The target was a GST C-terminal domain-containing protein from Pseudomonadota.

Target sequence: MWKGRLTQIPELAQINKVNVLSRMEWLDKELIDREFIAGGYYTVADITAQCAFVMAKAAVDIHIPAELTNLSDWWARVSSRPTARA

Starting minibinder sequence: SSIEEIIEEYEKEFEELLEQAKGNPELQEIIRRLFRFALRLLREHNEEHPEDEEAIEEFFENIFGEMEFVEEFFMNN

Co-folded model of the target and the binder:
């Protein structure tokens, strides 16, 4: 029944929402002294995170909390790129 | 180009993911939008850093793992 490779817990839906929020808090801390996730340059690590946030918003209506200022600033930076405006 | 060869290989994996989401058209549309969004960003990245093939392959492996996880989540609802 469960096909998830990382977890097989029956309450997966609630745990996933909590896990996404915890990952945002961790990422916010990582961005304190970095412009992008891997450092000073936009890399595929940022693309991976962008895709994860697009999926989280579309699937479970999760938004970046305004209190996570470093993450919110990062989101504005990566969302302003030309290909993201399409 | 090497990025186009990598993309072509992962398009097969993408089609399998859509087949696994058969019966949930909302999930299929999310997966399609995400894959096309990812391809646009990767092509931009490749223009700026054309020698970064290993990172592109790692990206696809991570994204497919996340998509499989989300599919399992939706199928259990």

All structures and effects on binding described here were computed, with outcomes inferred from the modelled interfaces rather than measured.

## Trial 1: A55G

A55G was made in helix 3 of the starting binder, which had no reliable pose from which to assign contacts. The variant ranked far better and became the template, the best design so far and the basis for further substitutions. It adopted a defined pose, with G55 grazing target V44. Removing the methyl group may have allowed a closer approach, although so faint a contact explained little by itself.

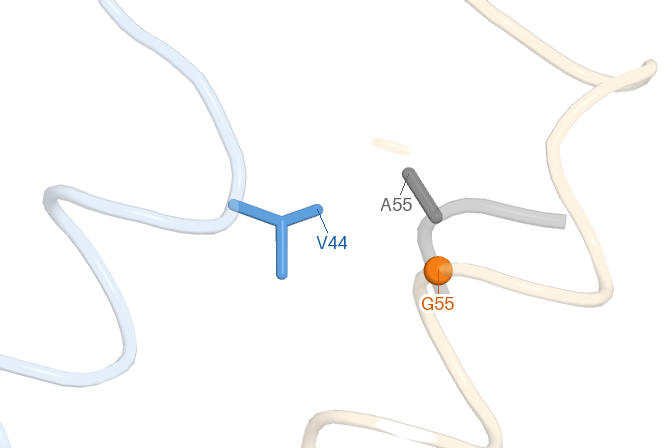
A55G beside target V44, with the old side chain in gray, the new one in orange and target residues in blue. Only one of the repeated predictions is pictured each time, with dashes for its possible hydrogen bonds; the text follows the consensus of the predictions, so the two can differ.

## Trial 2: E66Q, F74N

Both substitutions lay in binder helix 3, where E66 formed a salt bridge with target R23 and F74 packed against target A59. Together they were predicted to strengthen binding and were carried forward. Q66 only brushed target T48, and N74 had no stable contact. The pose shifted: binder F69 moved from target N16 to L6, while binder V70 and F73 left target M55 and A13, respectively. These mostly lost contacts did not explain the gain, and neither substitution could be credited alone.

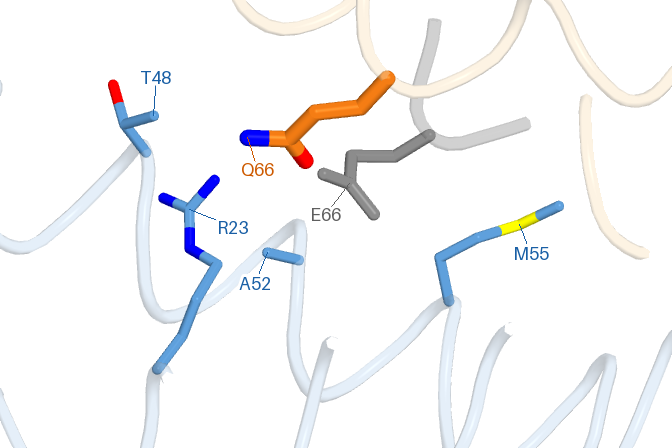
E66Q with target R23, T48, A52 and M55.

## Trial 3: N62D, F73Y

In binder helix 3, N62 lightly touched target T48 and F73 packed against target L6. The double variant ranked worse than the template. D62 kept the light contact, but Y73 only grazed target Q8, and binder F69 also lost target L6. Either the new charge or the added hydroxyl could have been unfavorable beside largely nonpolar surface.

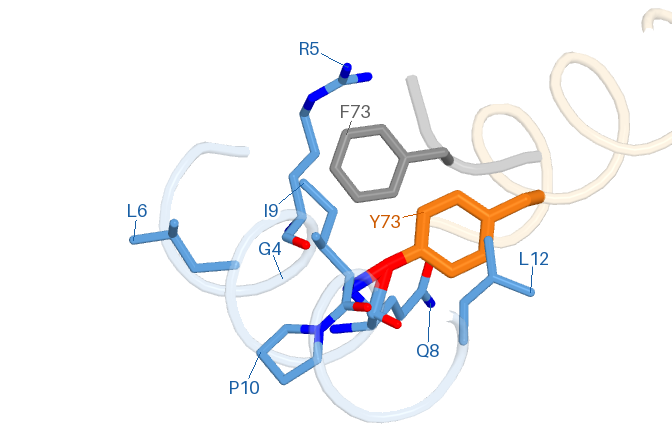
F73Y with nearby target residues, including L6, Q8, I9 and L12.

## Trial 4: N46H

N46H replaced a residue in binder helix 2 that had no persistent target contact. The substitution was predicted to be damaging. H46 likewise made no steady contact, although the pose moved and binder F69 regained target N16. The contacts offered no explanation for the decline.

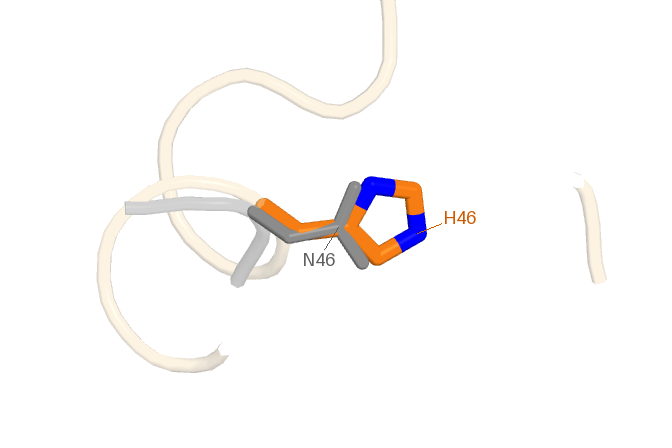
N46H, with no target residue close enough to be drawn.

## Trial 5: F37Y, E51D, N74L

Binder F37, in helix 2, packed against target Q50, C51, V54 and A84, whereas E51 in a loop and N74 in helix 3 had no stable contacts. With all three replaced, binding was predicted to be much weaker, and no reliable pose remained. Only F37Y altered an established contact, making it a plausible contributor, but the effects were not separated.

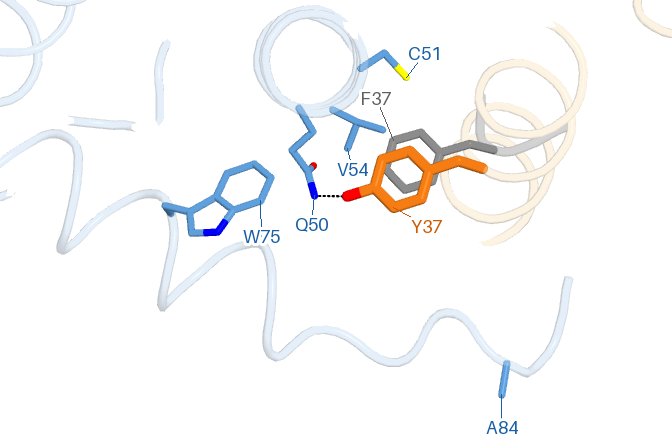
F37Y with target Q50, C51, V54, W75 and A84.

## Trial 6: I6K, N62D, N74L

Neither I6 in binder helix 1 nor N74 in helix 3 contacted the target steadily, and N62 just reached target T48. This combination ranked far below the template and could not be placed with confidence. Replacing isoleucine with charged lysine may have disturbed the binder's own helix packing, though the other substitutions could also have contributed.

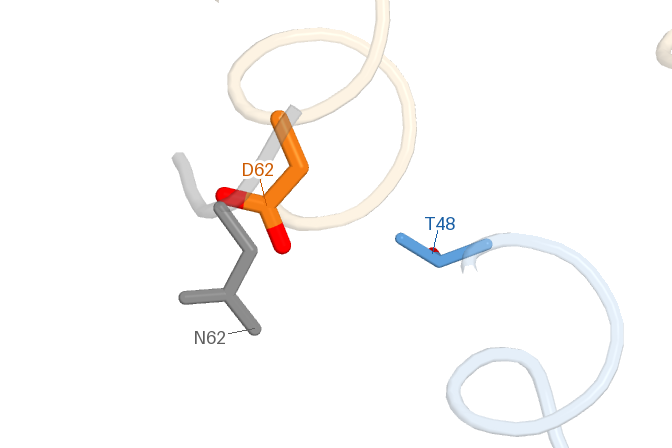
N62D beside target T48.

## Trial 7: S1P, F73Y

S1P altered the binder's N-terminal residue, which had no steady contact, and F73Y altered the ring resting on target L6. The pair was predicted to weaken binding greatly. In a shifted pose, P1 remained unengaged and Y73 packed against target V60. Binder I63 gained target C51, and binder Q66 gained target A52 and M55, so the added packing did not account for the result. F73Y had now appeared in two poorer variants, though never alone.

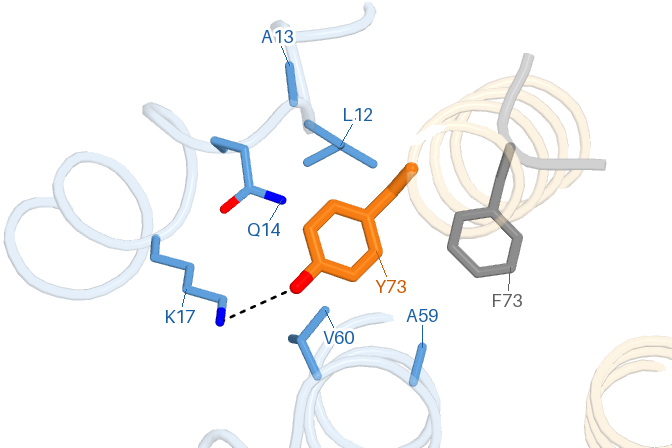
F73Y, with the old binder laid onto the new pose, near target A13, K17, A59 and V60.

## Trial 8: F37Y

F37Y was tested alone, adding a hydroxyl to the binder ring that lay against target Q50, C51, V54 and A84. It was predicted to be severely damaging. Y37 preserved that packing and formed a hydrogen bond to target Q50, but the pose shifted and binder F69 lost target L6. The hydroxyl may have required a repositioning that the rest of this template accommodated poorly.

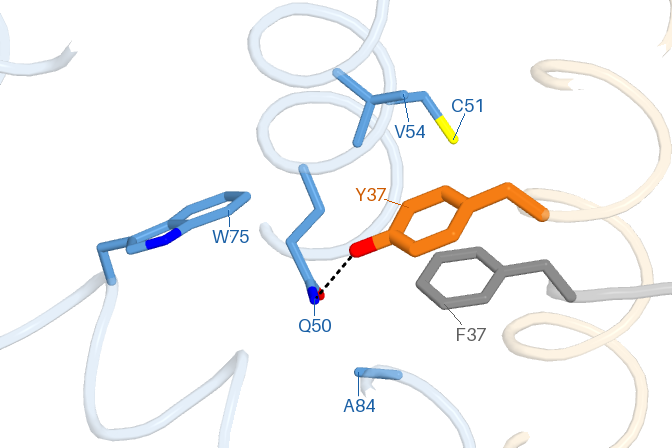
F37Y among target Q50, C51, V54, W75 and A84.

## Trial 9: E44N

E44, in binder helix 2, formed a salt bridge with target R81 and both hydrogen-bonded to and packed against target T83. The E44N variant was predicted to bind far more weakly. N44 retained only the packing on T83, and as the pose moved, binder L41 lost target A84 and binder F69 lost target L6. Shorter and uncharged, asparagine probably could not replace a carboxylate that engaged both polar partners.

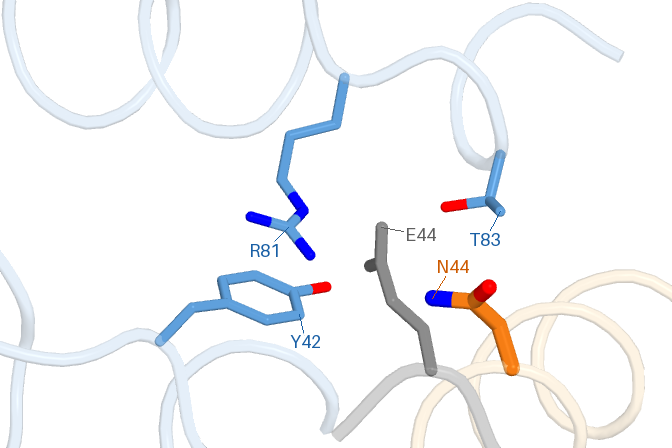
E44N with target Y42, R81 and T83.

## Trial 10: S1P, E26R, L34T

Binder S1 and helix 2 residue E26 had no lasting contacts, while L34, in the same helix, packed against target C51, V54 and M55. The triple variant ranked far worse. P1 stayed unengaged, R26 hydrogen-bonded to the backbone of target A58 and A59, and T34 kept only target M55. The shifted pose brought binder I30, I63 and Q66 onto target A59, C51 and A52, respectively, but separated binder L42 from target I47 and binder F69 from target L6. Poorer coverage of a hydrophobic patch by the small, polar threonine may have outweighed the gains.

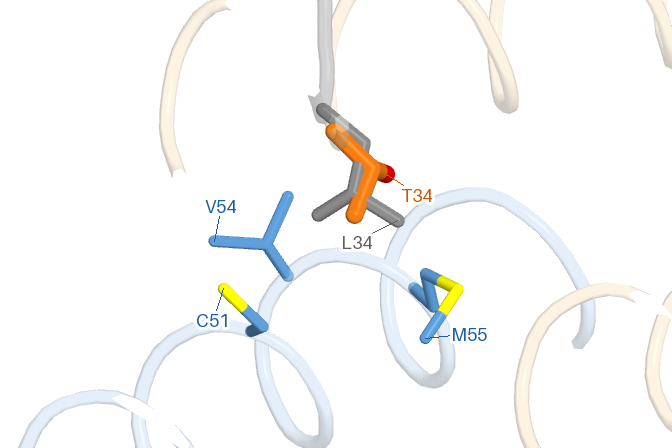
L34T, with the old binder laid onto the new pose, near target C51, V54 and M55.

## Trial 11: N24F

N24F placed an aromatic ring in the loop before binder helix 2, where asparagine had made no stable target contact. Weaker binding was predicted. The pose changed, but F24 found no steady partner. An altered loop conformation was a possible cause, as the contacts revealed none.

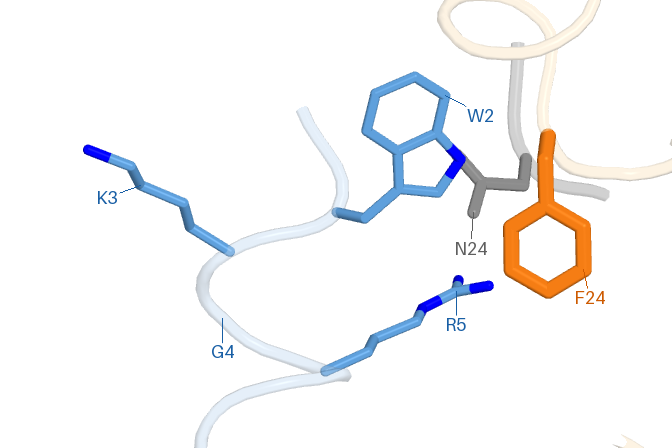
N24F near target W2, K3, G4 and R5.

## Trial 12: N24S, F37L, E44R

These substitutions affected the binder's unengaged loop residue N24, the F37 ring on target Q50, C51, V54 and A84, and the E44 carboxylate at target R81 and T83. They were predicted to be highly damaging, and no dependable pose was found. Arginine at position 44 would be expected to repel target R81, and leucine would cover less surface than phenylalanine, but neither effect was isolated.

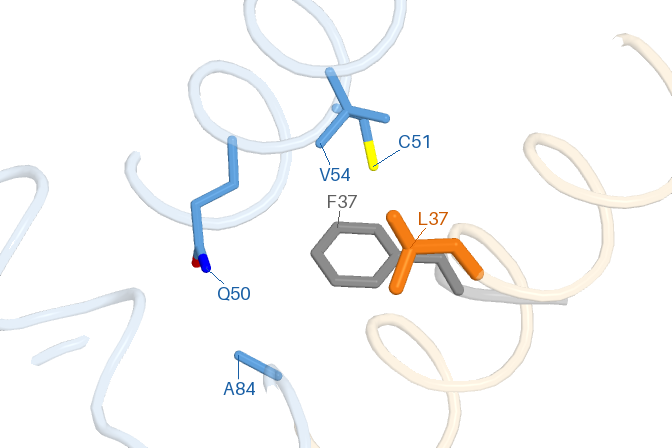
F37L, with the variant laid onto the earlier design's pose, near target Q50, C51, V54 and A84.

## Trial 13: E29R, N62D

E29, in binder helix 2, had no steady contact, and N62 grazed target T48. Replacing both was predicted to weaken binding substantially. R29 remained unengaged and D62 still grazed T48, while the pose shifted and binder F69 left target L6. Every variant carrying N62D had ranked worse, suggesting that charge was unsuitable there, although other substitutions always accompanied it.

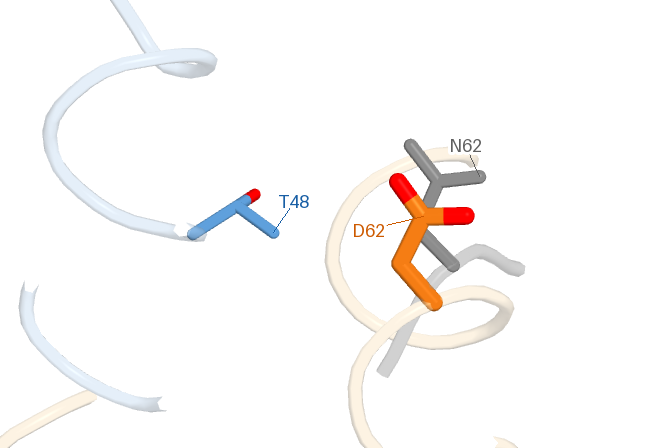
N62D next to target T48.

## Trial 14: L42V

L42V shortened a side chain in binder helix 2 that packed against target I47. This single substitution ranked far worse and left the complex without a reliable pose. Valine probably lacked the reach to cover I47, and its β-branching is also less suited to a helix.

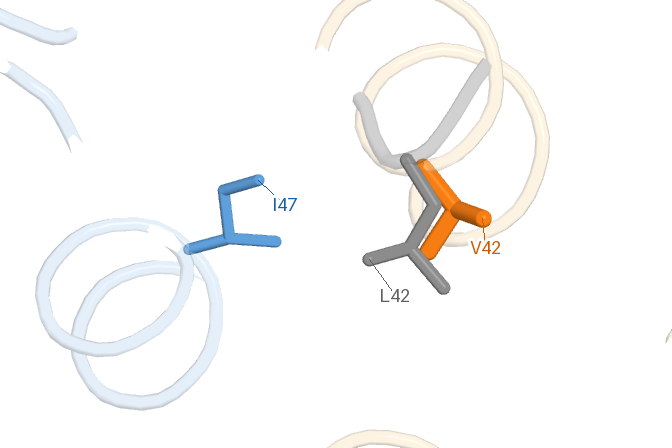
L42V beside target I47.

## Trial 15: L41A, F73M

Binder L41, in helix 2, packed against target I47, T83 and A84, and F73 lay on target L6. The variant with both replaced was predicted to bind much more weakly, and its placement was uncertain. Alanine would remove most of the nonpolar bulk at position 41, a likely cause, though the loss of the F73 ring may also have mattered.

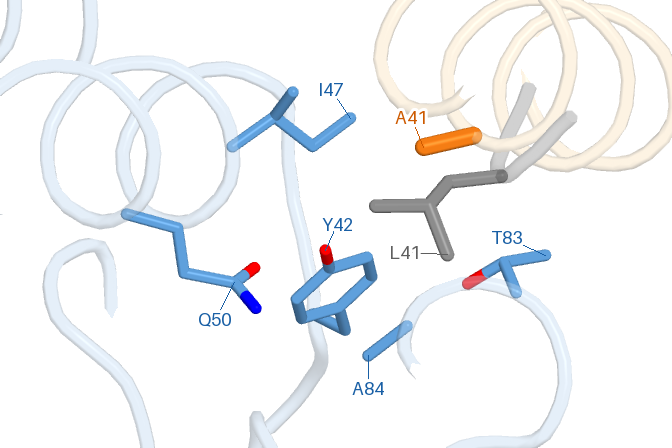
L41A with target Y42, I47, Q50, T83 and A84.

## Trial 16: L41F, I63V

L41F enlarged the binder side chain facing target I47, T83 and A84, while I63V trimmed a helix 3 residue that just reached target C51. The pair ranked far below the template and gave no trustworthy pose. Together with the preceding trial, this suggested a site fitted to leucine's shape, although position 41 was not changed alone.

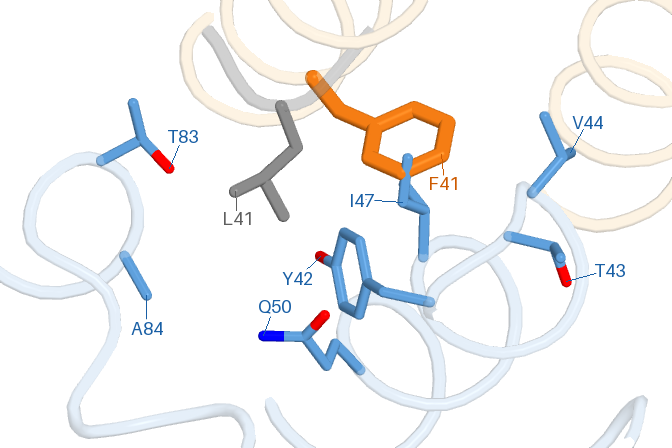
L41F, with the variant laid onto the earlier design's pose, near target I47, Q50, T83 and A84.

## Trial 17: L41M, E48N, F59W

In binder helix 2, L41 contacted target I47, T83 and A84, and E48 brushed target R81. F59, in helix 3, packed against target V44, I47, T48 and C51. Substituting all three was predicted to be strongly damaging, and no pose could be assigned confidently. Tryptophan may have crowded the interface, or flexible methionine may have filled the leucine site poorly.

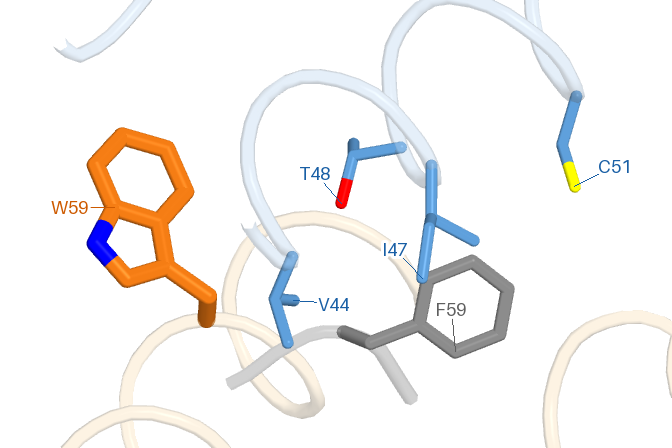
F59W, with the variant laid onto the earlier design's pose, near target V44, I47, T48 and C51.

## Trial 18: F37Y, F59A, N74L

Binder F37 lay against target Q50, C51, V54 and A84, binder F59 against target V44, I47, T48 and C51, and N74 had no stable contact. The triple variant was predicted to bind more tightly and replaced the template. Y37 kept the packing and hydrogen-bonded to target Q50, A59 retained only target V44, and L74 grazed target A59 and V60. In the shifted pose, binder I63, Q66 and V70 packed against target C51, A52 and M55, respectively, while binder F69 left target L6.

F37Y had ranked far worse both alone and alongside E51D and N74L. Removing the F59 ring may therefore have let helix 3 settle into a pose compatible with tyrosine, although F59A was never tested alone.

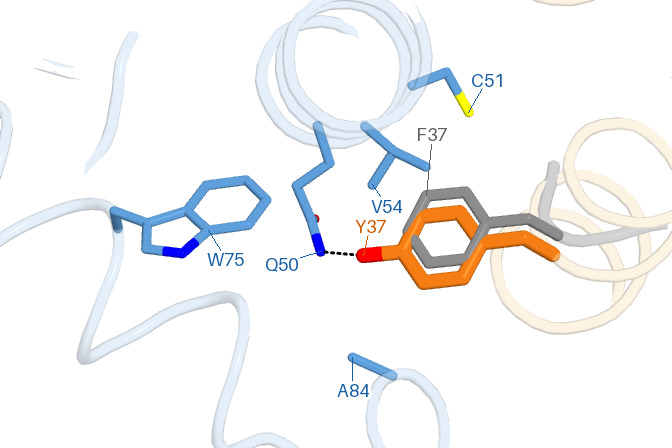
F37Y with surrounding target residues Q50, C51, V54, W75 and A84.

## Final design and target preferences

The best design, from trial 18, ranked far above the start and had a confidently predicted interface. It carried F37Y, A55G, F59A, E66Q and F74L, the last by way of N74.

Final sequence: SSIEEIIEEYEKEFEELLEQAKGNPELQEIIRRLFRYALRLLREHNEEHPEDEEGIEEAFENIFGQMEFVEEFLMNN

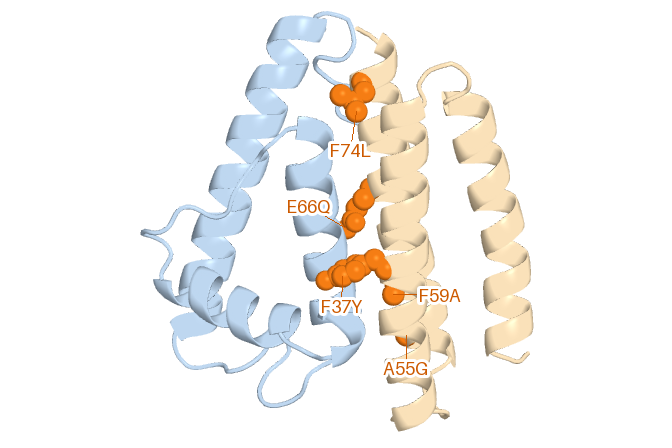
The final complex, with the target in pale blue, the binder in pale orange and side chains differing from the start as orange spheres.

The predictions favored a mainly hydrophobic interface built from binder helices 2 and 3. In helix 2, they favored leucine at 34 against target C51, V54 and M55, at 41 against target I47, Q50, T83 and A84, and at 42 against target I47. Position 37 suited an aromatic ring, with tyrosine's hydrogen bond to target Q50 favored only in the company of F59A and N74L. At the polar edge, glutamate was preferred at binder position 44, facing target R81 and T83, and binder R40 added a hydrogen bond to the T83 backbone.

In helix 3, the predictions favored small residues near target V44: glycine at 55 and, in the final combination, alanine at 59. Neutral amides lay farther along, with binder N62 against target T48 and binder Q66 hydrogen-bonding to the backbone of target T48 and A52. Nonpolar packing completed the surface, with binder I63 on target C51, M67 and V70 on target M55, F69 on target N16, and F73 on target A13 and V60.

The clearest changes to avoid were shortening binder L42, removing the E44 carboxylate and introducing Y37 alone. Replacements of L41, along with L34T, F59W, N62D and F73Y, were disfavored only in combinations, so their individual costs remained uncertain.